Refining a nanobody against a Citrobacter hydrolase

The site on this HAD family hydrolase from the Citrobacter freundii complex mixes hydrophobic side chains with acidic and basic ones, across helices, strands and loops. A nanobody binding there has to cover nonpolar surface without stranding polar groups that would otherwise pair with water.

Target sequence: MKTVVYDLDGTISKINTFKAWIIFSLLYSFVVLNIRDVIKIIELIVGRVLKKIDRVSFKENLLKMQNNNNWKRPGTYFANFIIPIFLRKDMMSHQNFDFRLLATAAPAIYVLPFFEKYGYFTDVICTDFDQYGVFCETLADIKAKAVLARLNNIEIDLFYTDHSDDIPLAKYSRKIILVHPTEDTINKFKLADINIPYELY

Starting nanobody: QVQLQESGGGLVQAGGSLRLSCAASGSLSDFLTLGWYRQAPGKEREFVAAIVSNGKINYADSVKGRFTISRDNAKNTVYLQMNSLKPEDTAVYYCAVTYKDQPNYRYWGQGTQVTVSS

Folding the sequences together gives this model.
Amino acid sequence: MKTVVYDLDGTISKINTFKAWIIFSLLYSFVVLNIRDVIKIIELIVGRVLKKIDRVSFKENLLKMQNNNNWKRPGTYFANFIIPIFLRKDMMSHQNFDFRLLATAAPAIYVLPFFEKYGYFTDVICTDFDQYGVFCETLADIKAKAVLARLNNIEIDLFYTDHSDDIPLAKYSRKIILVHPTEDTINKFKLADINIPYELY
Amino acid sequence: QVQLQESGGGLVQAGGSLRLSCAASGSLSDFLTLGWYRQAPGKEREFVAAIVSNGKINYADSVKGRFTISRDNAKNTVYLQMNSLKPEDTAVYYCAVTYKDQPNYRYWGQGTQVTVSS
Repeated sequence: MKTVVYDLDGTISKINTFKAWIIFSLLYSFVVLNIRDVIKIIELIVGRVLKKIDRVSFKENLLKMQNNNNWKRPGTYFANFIIPIFLRKDMMSHQNFDFRLLATAAPAIYVLPFFEKYGYFTDVICTDFDQYGVFCETLADIKAKAVLARLNNIEIDLFYTDHSDDIPLAKYSRKIILVHPTEDTINKFKLADINIPYELY
Repeated sequence: QVQLQESGGGLVQAGGSLRLSCAASGSLSDFLTLGWYRQAPGKEREFVAAIVSNGKINYADSVKGRFTISRDNAKNTVYLQMNSLKPEDTAVYYCAVTYKDQPNYRYWGQGTQVTVSS
């Protein structure tokens, strides 16, 4: 049984889709004249710029306000029409692998419609709220734990990632593809002293 | 949450056929993925086949052309038709689903034994 795992942002997607989602969310709210949502999104952005809220709180608060039926269609539109502009489609070339898992910190609101549009992936793990309403960002150790549980602790044959946040998951991989990594990311992989071969994309 | 009950397992001669059924306690339209997995004695659980909510069907290479996954939404049931069975197909077969609104959690059935004699 062969497994490949992909990150989304900076990996399959050339861009950070969540940053694009913030911009899209503001523009959409303005276009549909939802002034309350416009004000809320601006307040979150200002709070983040002024460092009054941290990254995780910003993400959680934005996604919490979007956790309703009014945001389902915008999520699907973003997945169907915006994300495809930035895809590295040639990377989705392992149809002979039994598992092709999308594992991302990007949020369910657009990741699930994206997964449903592209029949290449066999499974998906993404940031969402649990059944008790608790925010769970699938990043770093949390992503690694979720992926290993989904794979029943089977080793990953091939892992595509662009960022050092994925080092915890990379430790369980036979081969890593670093996708257009920064020098900082390369250095962090070297310092992590993982004995796993990696290639540059 | 969902309860999954597999049925249709049993003993069959090599070259024979079996049809597995998985009855779900809820609507199949609520699921992102619906699949079959198997675990042979002393081995890790392995993927067999799955239906994604977009209609895409995926098979493990070892079963392509022999196994067919399908579903009946009216009966809330997922099927695995297994043809040309081999002794190496002997395993406990599990049905598994992932909810659209809980993509990080997979729900499993109890499993059904399939034994293929030579």

Residues are numbered sequentially along each chain, not by an antibody scheme. All structures and binding effects here are computed estimates, which only experiments could confirm. Each variant was built on, and compared with, the working design, the most favorable one up to that point.

Variant 1. With phenylalanine in place of Asn58 in CDR2, predicted affinity was much higher. The starting nanobody had no reliable modelled binding mode, whereas the new ring rested against the target's Phe121 and Thr122. Covering this loop with a large nonpolar group probably gave the complex an anchor. This became the working design.

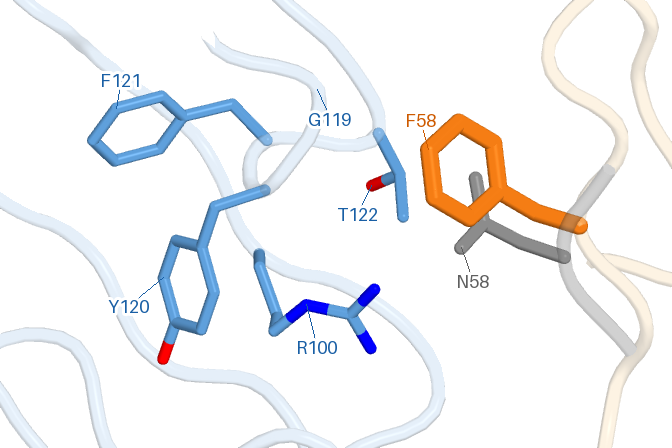
Phenylalanine in place of Asn58 near target Phe121 and Thr122, with the old side chain gray, the new one orange and target residues blue. The close-ups each come from a single predicted structure, whose polar contacts are dashed; only those that persist from model to model count as bonds in the text.

Variant 2. Methionine in place of Phe58, with valine in place of Asp101 in CDR3, was computed to be strongly unfavorable. No dependable pose remained. Asp101 had only grazed target Asp128 and Phe129, so losing the ring against Phe121 and Thr122 was the likelier cause, though the effects were not separated.

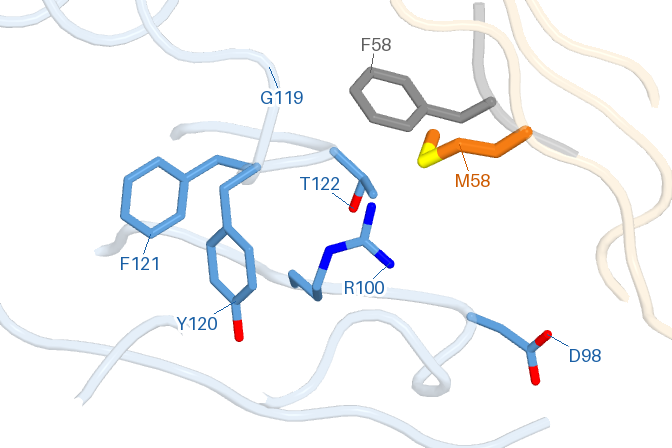
Methionine in place of Phe58, with target Arg100, Phe121 and Thr122.

Variant 3. Isoleucine in place of both Thr33 in CDR1 and Val52 in CDR2 gave much higher predicted affinity. Both positions still touched the target's Phe115, and Ile33 also reached its Asp123. The larger hydrophobic side chains plausibly fitted more snugly around the ring, outweighing a lost hydrogen bond from nanobody Gln1 to target Gln131. Both were carried forward.

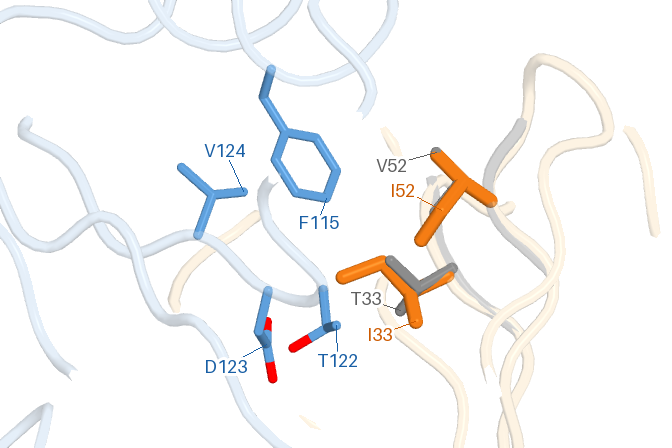
Isoleucine in place of Thr33 and Val52, with target Phe115 and Asp123.

Variant 4. Predicted affinity was lower with glycine in place of Ser53 in CDR2 and leucine in place of Pro103 in CDR3. Glycine could not keep the serine's hydrogen bond to target Glu116. Leucine retained the contact with target Leu112 and the backbone hydrogen bond to Arg150, but lost proline's packing on Cys126 and Asp128. Either loss could have mattered, and neither substitution was kept.

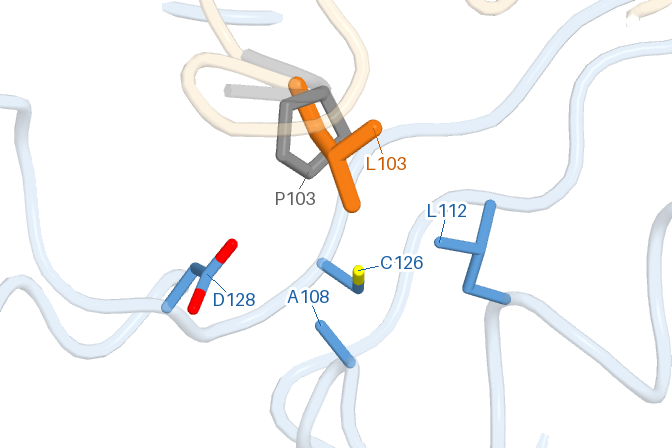
Leucine in place of Pro103, with target Leu112, Cys126 and Asp128.

Variant 5. Threonine in place of Ile33 and asparagine in place of Phe58, both reversions, were together computed to be highly unfavorable. Thr33 no longer reached target Asp123. Asn58 hydrogen-bonded to target Arg100 and still touched Thr122, but left Phe121. The new polar contact apparently could not repay the lost packing, so the working design stood.

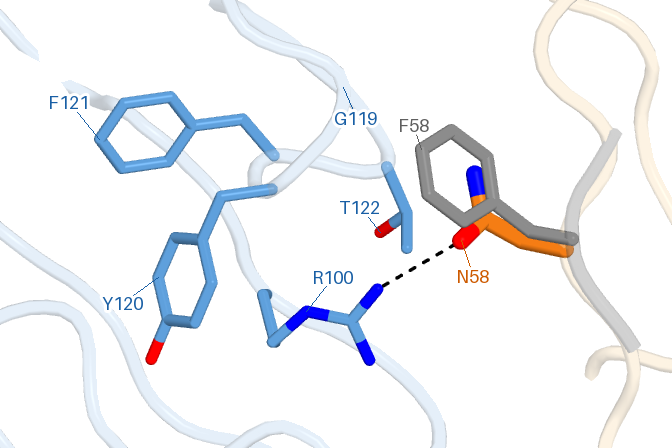
Asparagine in place of Phe58, with target Arg100, Phe121 and Thr122.

Variant 6. Histidine in place of Asn54 and asparagine in place of Lys56, both in CDR2, led to higher predicted affinity. Asn54 had hydrogen-bonded to the backbone of target Glu116, while Lys56 had merely brushed Gly119. Now Asn56 supplied that bond, and His54 lay against Glu116 and Lys117. Elsewhere, nanobody Leu32 gained contact with target Leu112, and nanobody Lys100 formed a salt bridge with Glu116. The pair seemed to seat the loops more closely on this helix, and both entered the working design.

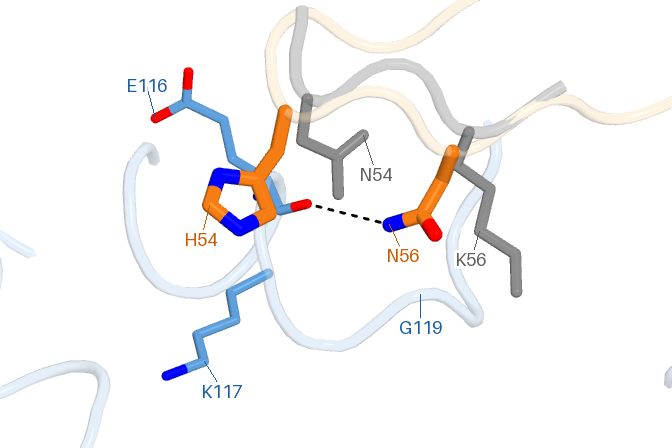
Histidine in place of Asn54 and asparagine in place of Lys56, with target Glu116, Lys117 and Gly119.

Variant 7. Asparagine in place of Phe58, combined with tyrosine in place of Asp101, left predicted affinity much lower. Asn58 again bonded to target Arg100, giving up the ring's contacts with Gly119 and Phe121, while Tyr101 hardly reached the target. Nanobody Leu32, His54 and Lys100 also lost contacts with the helix, suggesting a wider loosening. The variant was discarded.

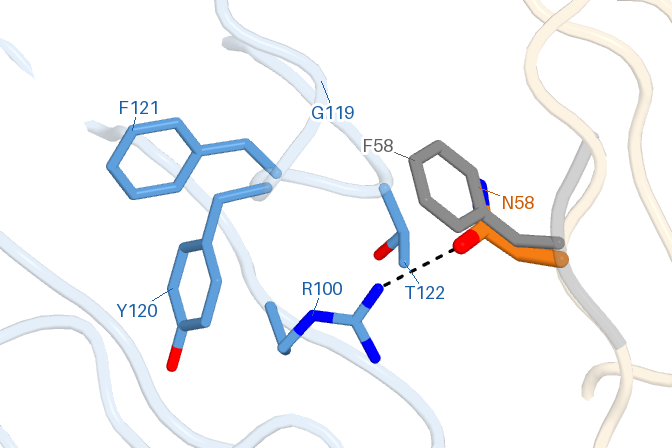
Asparagine in place of Phe58, with target Arg100, Gly119 and Phe121.

Variant 8. With lysine in place of His54 and aspartate in place of Tyr105 in CDR3, predicted affinity was essentially unchanged. Lys54 touched target Glu116 but not Lys117, and position 105 stayed marginal beside target Arg150. Nanobody Gln102 gained backbone partners in target Phe129 and Gln131, which may have offset the loss. The working design was retained.

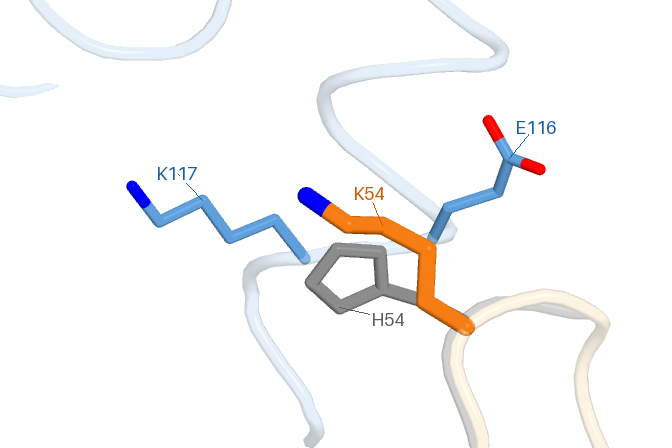
Lysine in place of His54, with target Glu116 and Lys117.

Variant 9. Valine in place of Leu32 in CDR1, alongside methionine in place of Arg106 in CDR3, was computed to be very unfavorable. The nanobody could no longer be placed reliably. Leu32 had spanned target Leu112, Phe115 and Glu116, perhaps beyond valine's reach. Arg106 had formed a salt bridge with target Asp123, which neutral methionine cannot do. Either change could have been responsible, and both were dropped.

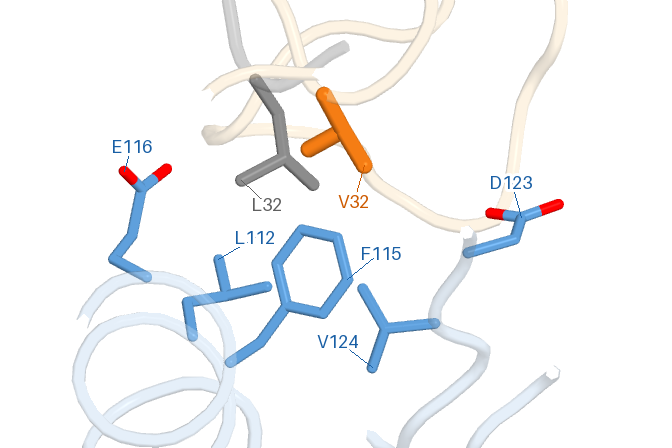
Valine in place of Leu32, with target Leu112, Phe115 and Glu116.

Variant 10. Asparagine in place of Thr98 in CDR3 made little difference to predicted affinity. Both side chains only skimmed target Arg150, consistent with a peripheral position, although nanobody His54 lost touch with target Lys117. Threonine stayed.

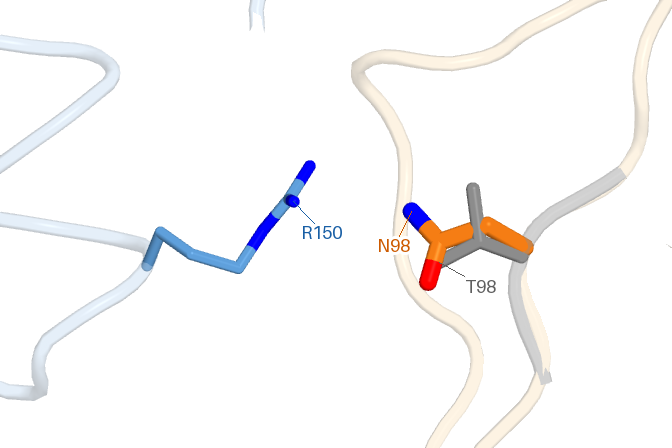
Asparagine in place of Thr98, with target Arg150.

Variant 11. Predicted affinity was lower for asparagine in place of His54 with tyrosine in place of Arg106. Tyrosine avoided the like-charge pairing with target Arg150, but reduced the salt bridge with Asp123 to a neutral hydrogen bond. Asn54 took back the bond to the target's Glu116 backbone as Asn56 lost it, and the nanobody's Lys100 salt bridge disappeared. With both regions disturbed, the cause was ambiguous, and neither change was adopted.

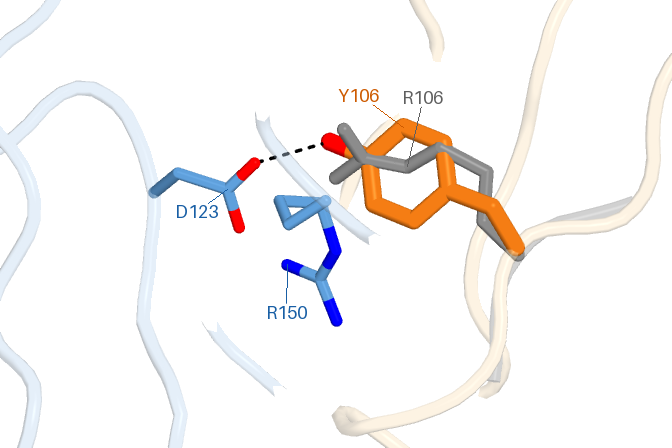
Tyrosine in place of Arg106, with target Asp123 and Arg150.

Variant 12. Asparagine in place of Phe58 and serine in place of Asn104 in CDR3 resulted in far lower predicted affinity. Position 58 again traded ring packing for a bond to target Arg100. Asn104 had rested on target Ile125, hydrogen-bonded to the Cys126 backbone and used its own backbone to bond with Arg150. The shorter serine kept only a faint contact with Arg150. Both losses probably contributed, and the variant was set aside.

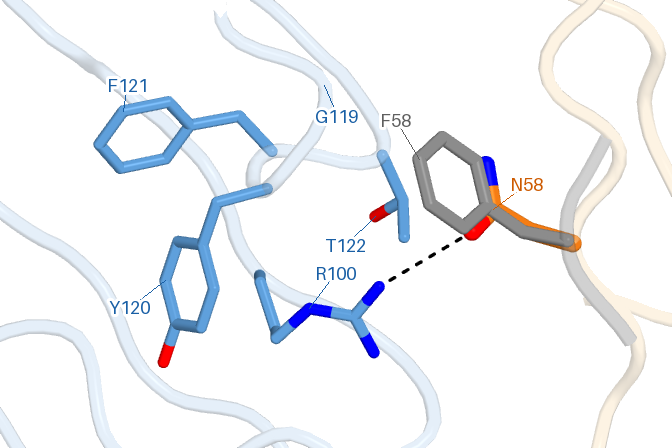
Asparagine in place of Phe58, with target Arg100, Gly119, Phe121 and Thr122.

Variant 13. Glutamate in place of Asn104, paired with lysine in place of Arg106, was computed to be markedly unfavorable. No credible pose emerged, so any explanation was tentative. Glutamate is longer than asparagine and lacks its side-chain hydrogen-bond donor, while lysine keeps arginine's charge but not its broad, flat head. Neither was kept.

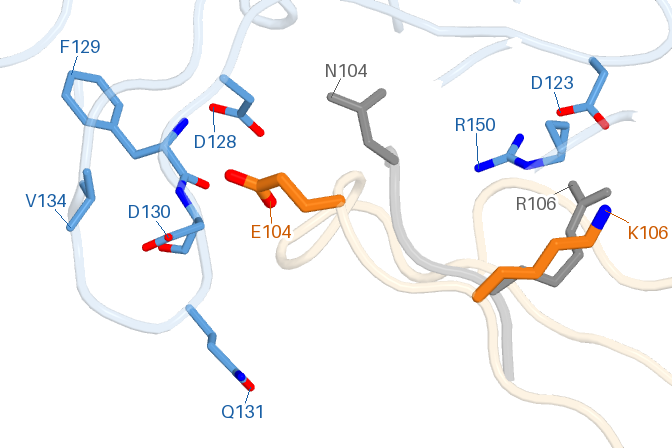
Glutamate in place of Asn104 and lysine in place of Arg106, laid onto the earlier design's pose with target Asp123 and Arg150.

Variant 14. With phenylalanine in place of both Ile52 and Asn104, predicted affinity was much lower. Again the pose was unresolved. A ring at 52 may have crowded target Phe115 and Glu116, and one at 104 could not offer a side-chain hydrogen bond to Cys126. The working design remained.

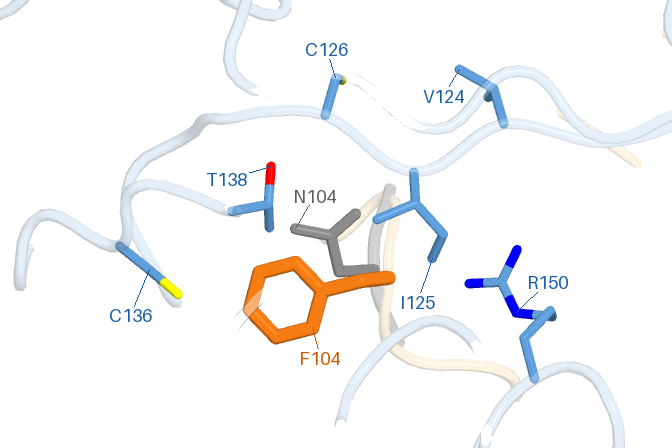
Phenylalanine in place of Asn104, laid onto the earlier design's pose with target Ile125, Cys126 and Arg150.

Variant 15. Glutamine in place of Phe58 and histidine in place of Tyr59 in CDR2 were jointly computed to be unfavorable. Gln58 hydrogen-bonded to target Arg100 and the Gly119 backbone but left Phe121, and position 59 lost its slight contact with target Asp98. Nanobody Asn56 switched its bond from target Glu116 to Gly119. Added hydrogen bonds again seemed a poor exchange for the ring, and the pair was rejected.

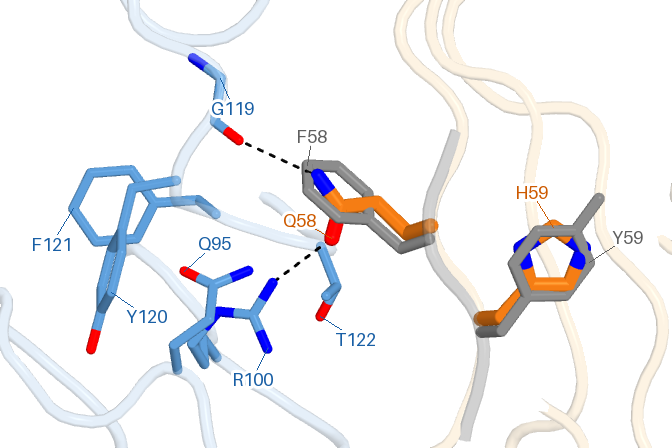
Glutamine in place of Phe58 and histidine in place of Tyr59, with target Arg100, Gly119 and Phe121.

Variant 16. Leucine in place of Ile52 gave lower predicted affinity. Leucine still touched target Phe115 but not Glu116, and nanobody His54 and Asn56 lost their contacts with Lys117 and the Glu116 backbone, respectively. Since the two residues are isomers, isoleucine's branching near the backbone probably helped position CDR2. Isoleucine stayed.

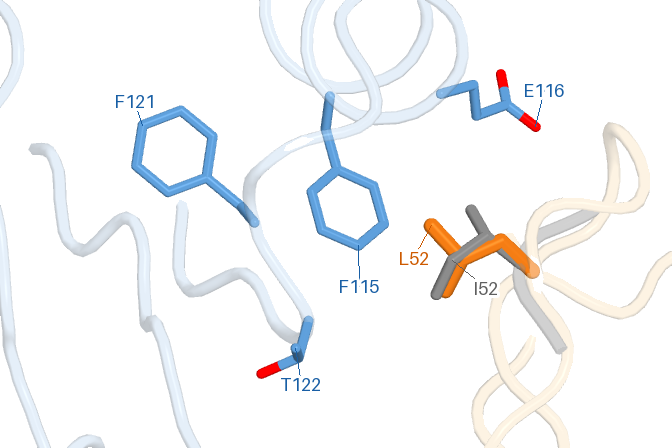
Leucine in place of Ile52, with target Phe115 and Glu116.

The best design overall was variant 6, carrying Ile33, Ile52, His54, Asn56 and Phe58. It had a confidently modelled interface and much higher predicted affinity than the starting nanobody.

Final sequence: QVQLQESGGGLVQAGGSLRLSCAASGSLSDFLILGWYRQAPGKEREFVAAIISHGNIFYADSVKGRFTISRDNAKNTVYLQMNSLKPEDTAVYYCAVTYKDQPNYRYWGQGTQVTVSS

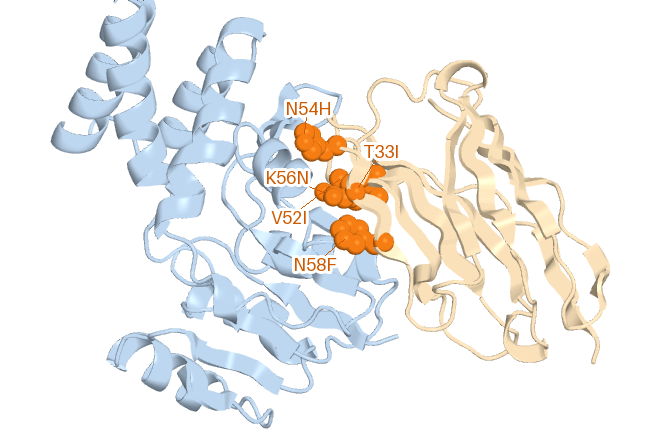
The final complex, with the target pale blue, the nanobody pale orange and side chains that differ from the start as orange spheres.

The predictions favored an aromatic ring at nanobody position 58 against target Phe121 and Thr122, and aliphatic side chains at 32, 33 and 52 around target Phe115, with isoleucine preferred over leucine at 52. Target Glu116 was well served by hydrogen bonds from Ser53 and Asn56, a salt bridge from Lys100 and packing from His54. In CDR3, the favored design kept Pro103 against target Leu112 and Cys126, Asn104 bonded to the Cys126 backbone and Arg106 paired with Asp123, although these three were only tested alongside other substitutions. Nanobody positions 98 and 105 appeared more tolerant. The predictions argued against trading the ring at 58 for polar contacts and, less certainly, against shortening Leu32, enlarging Ile52 or replacing Asn104 or Arg106.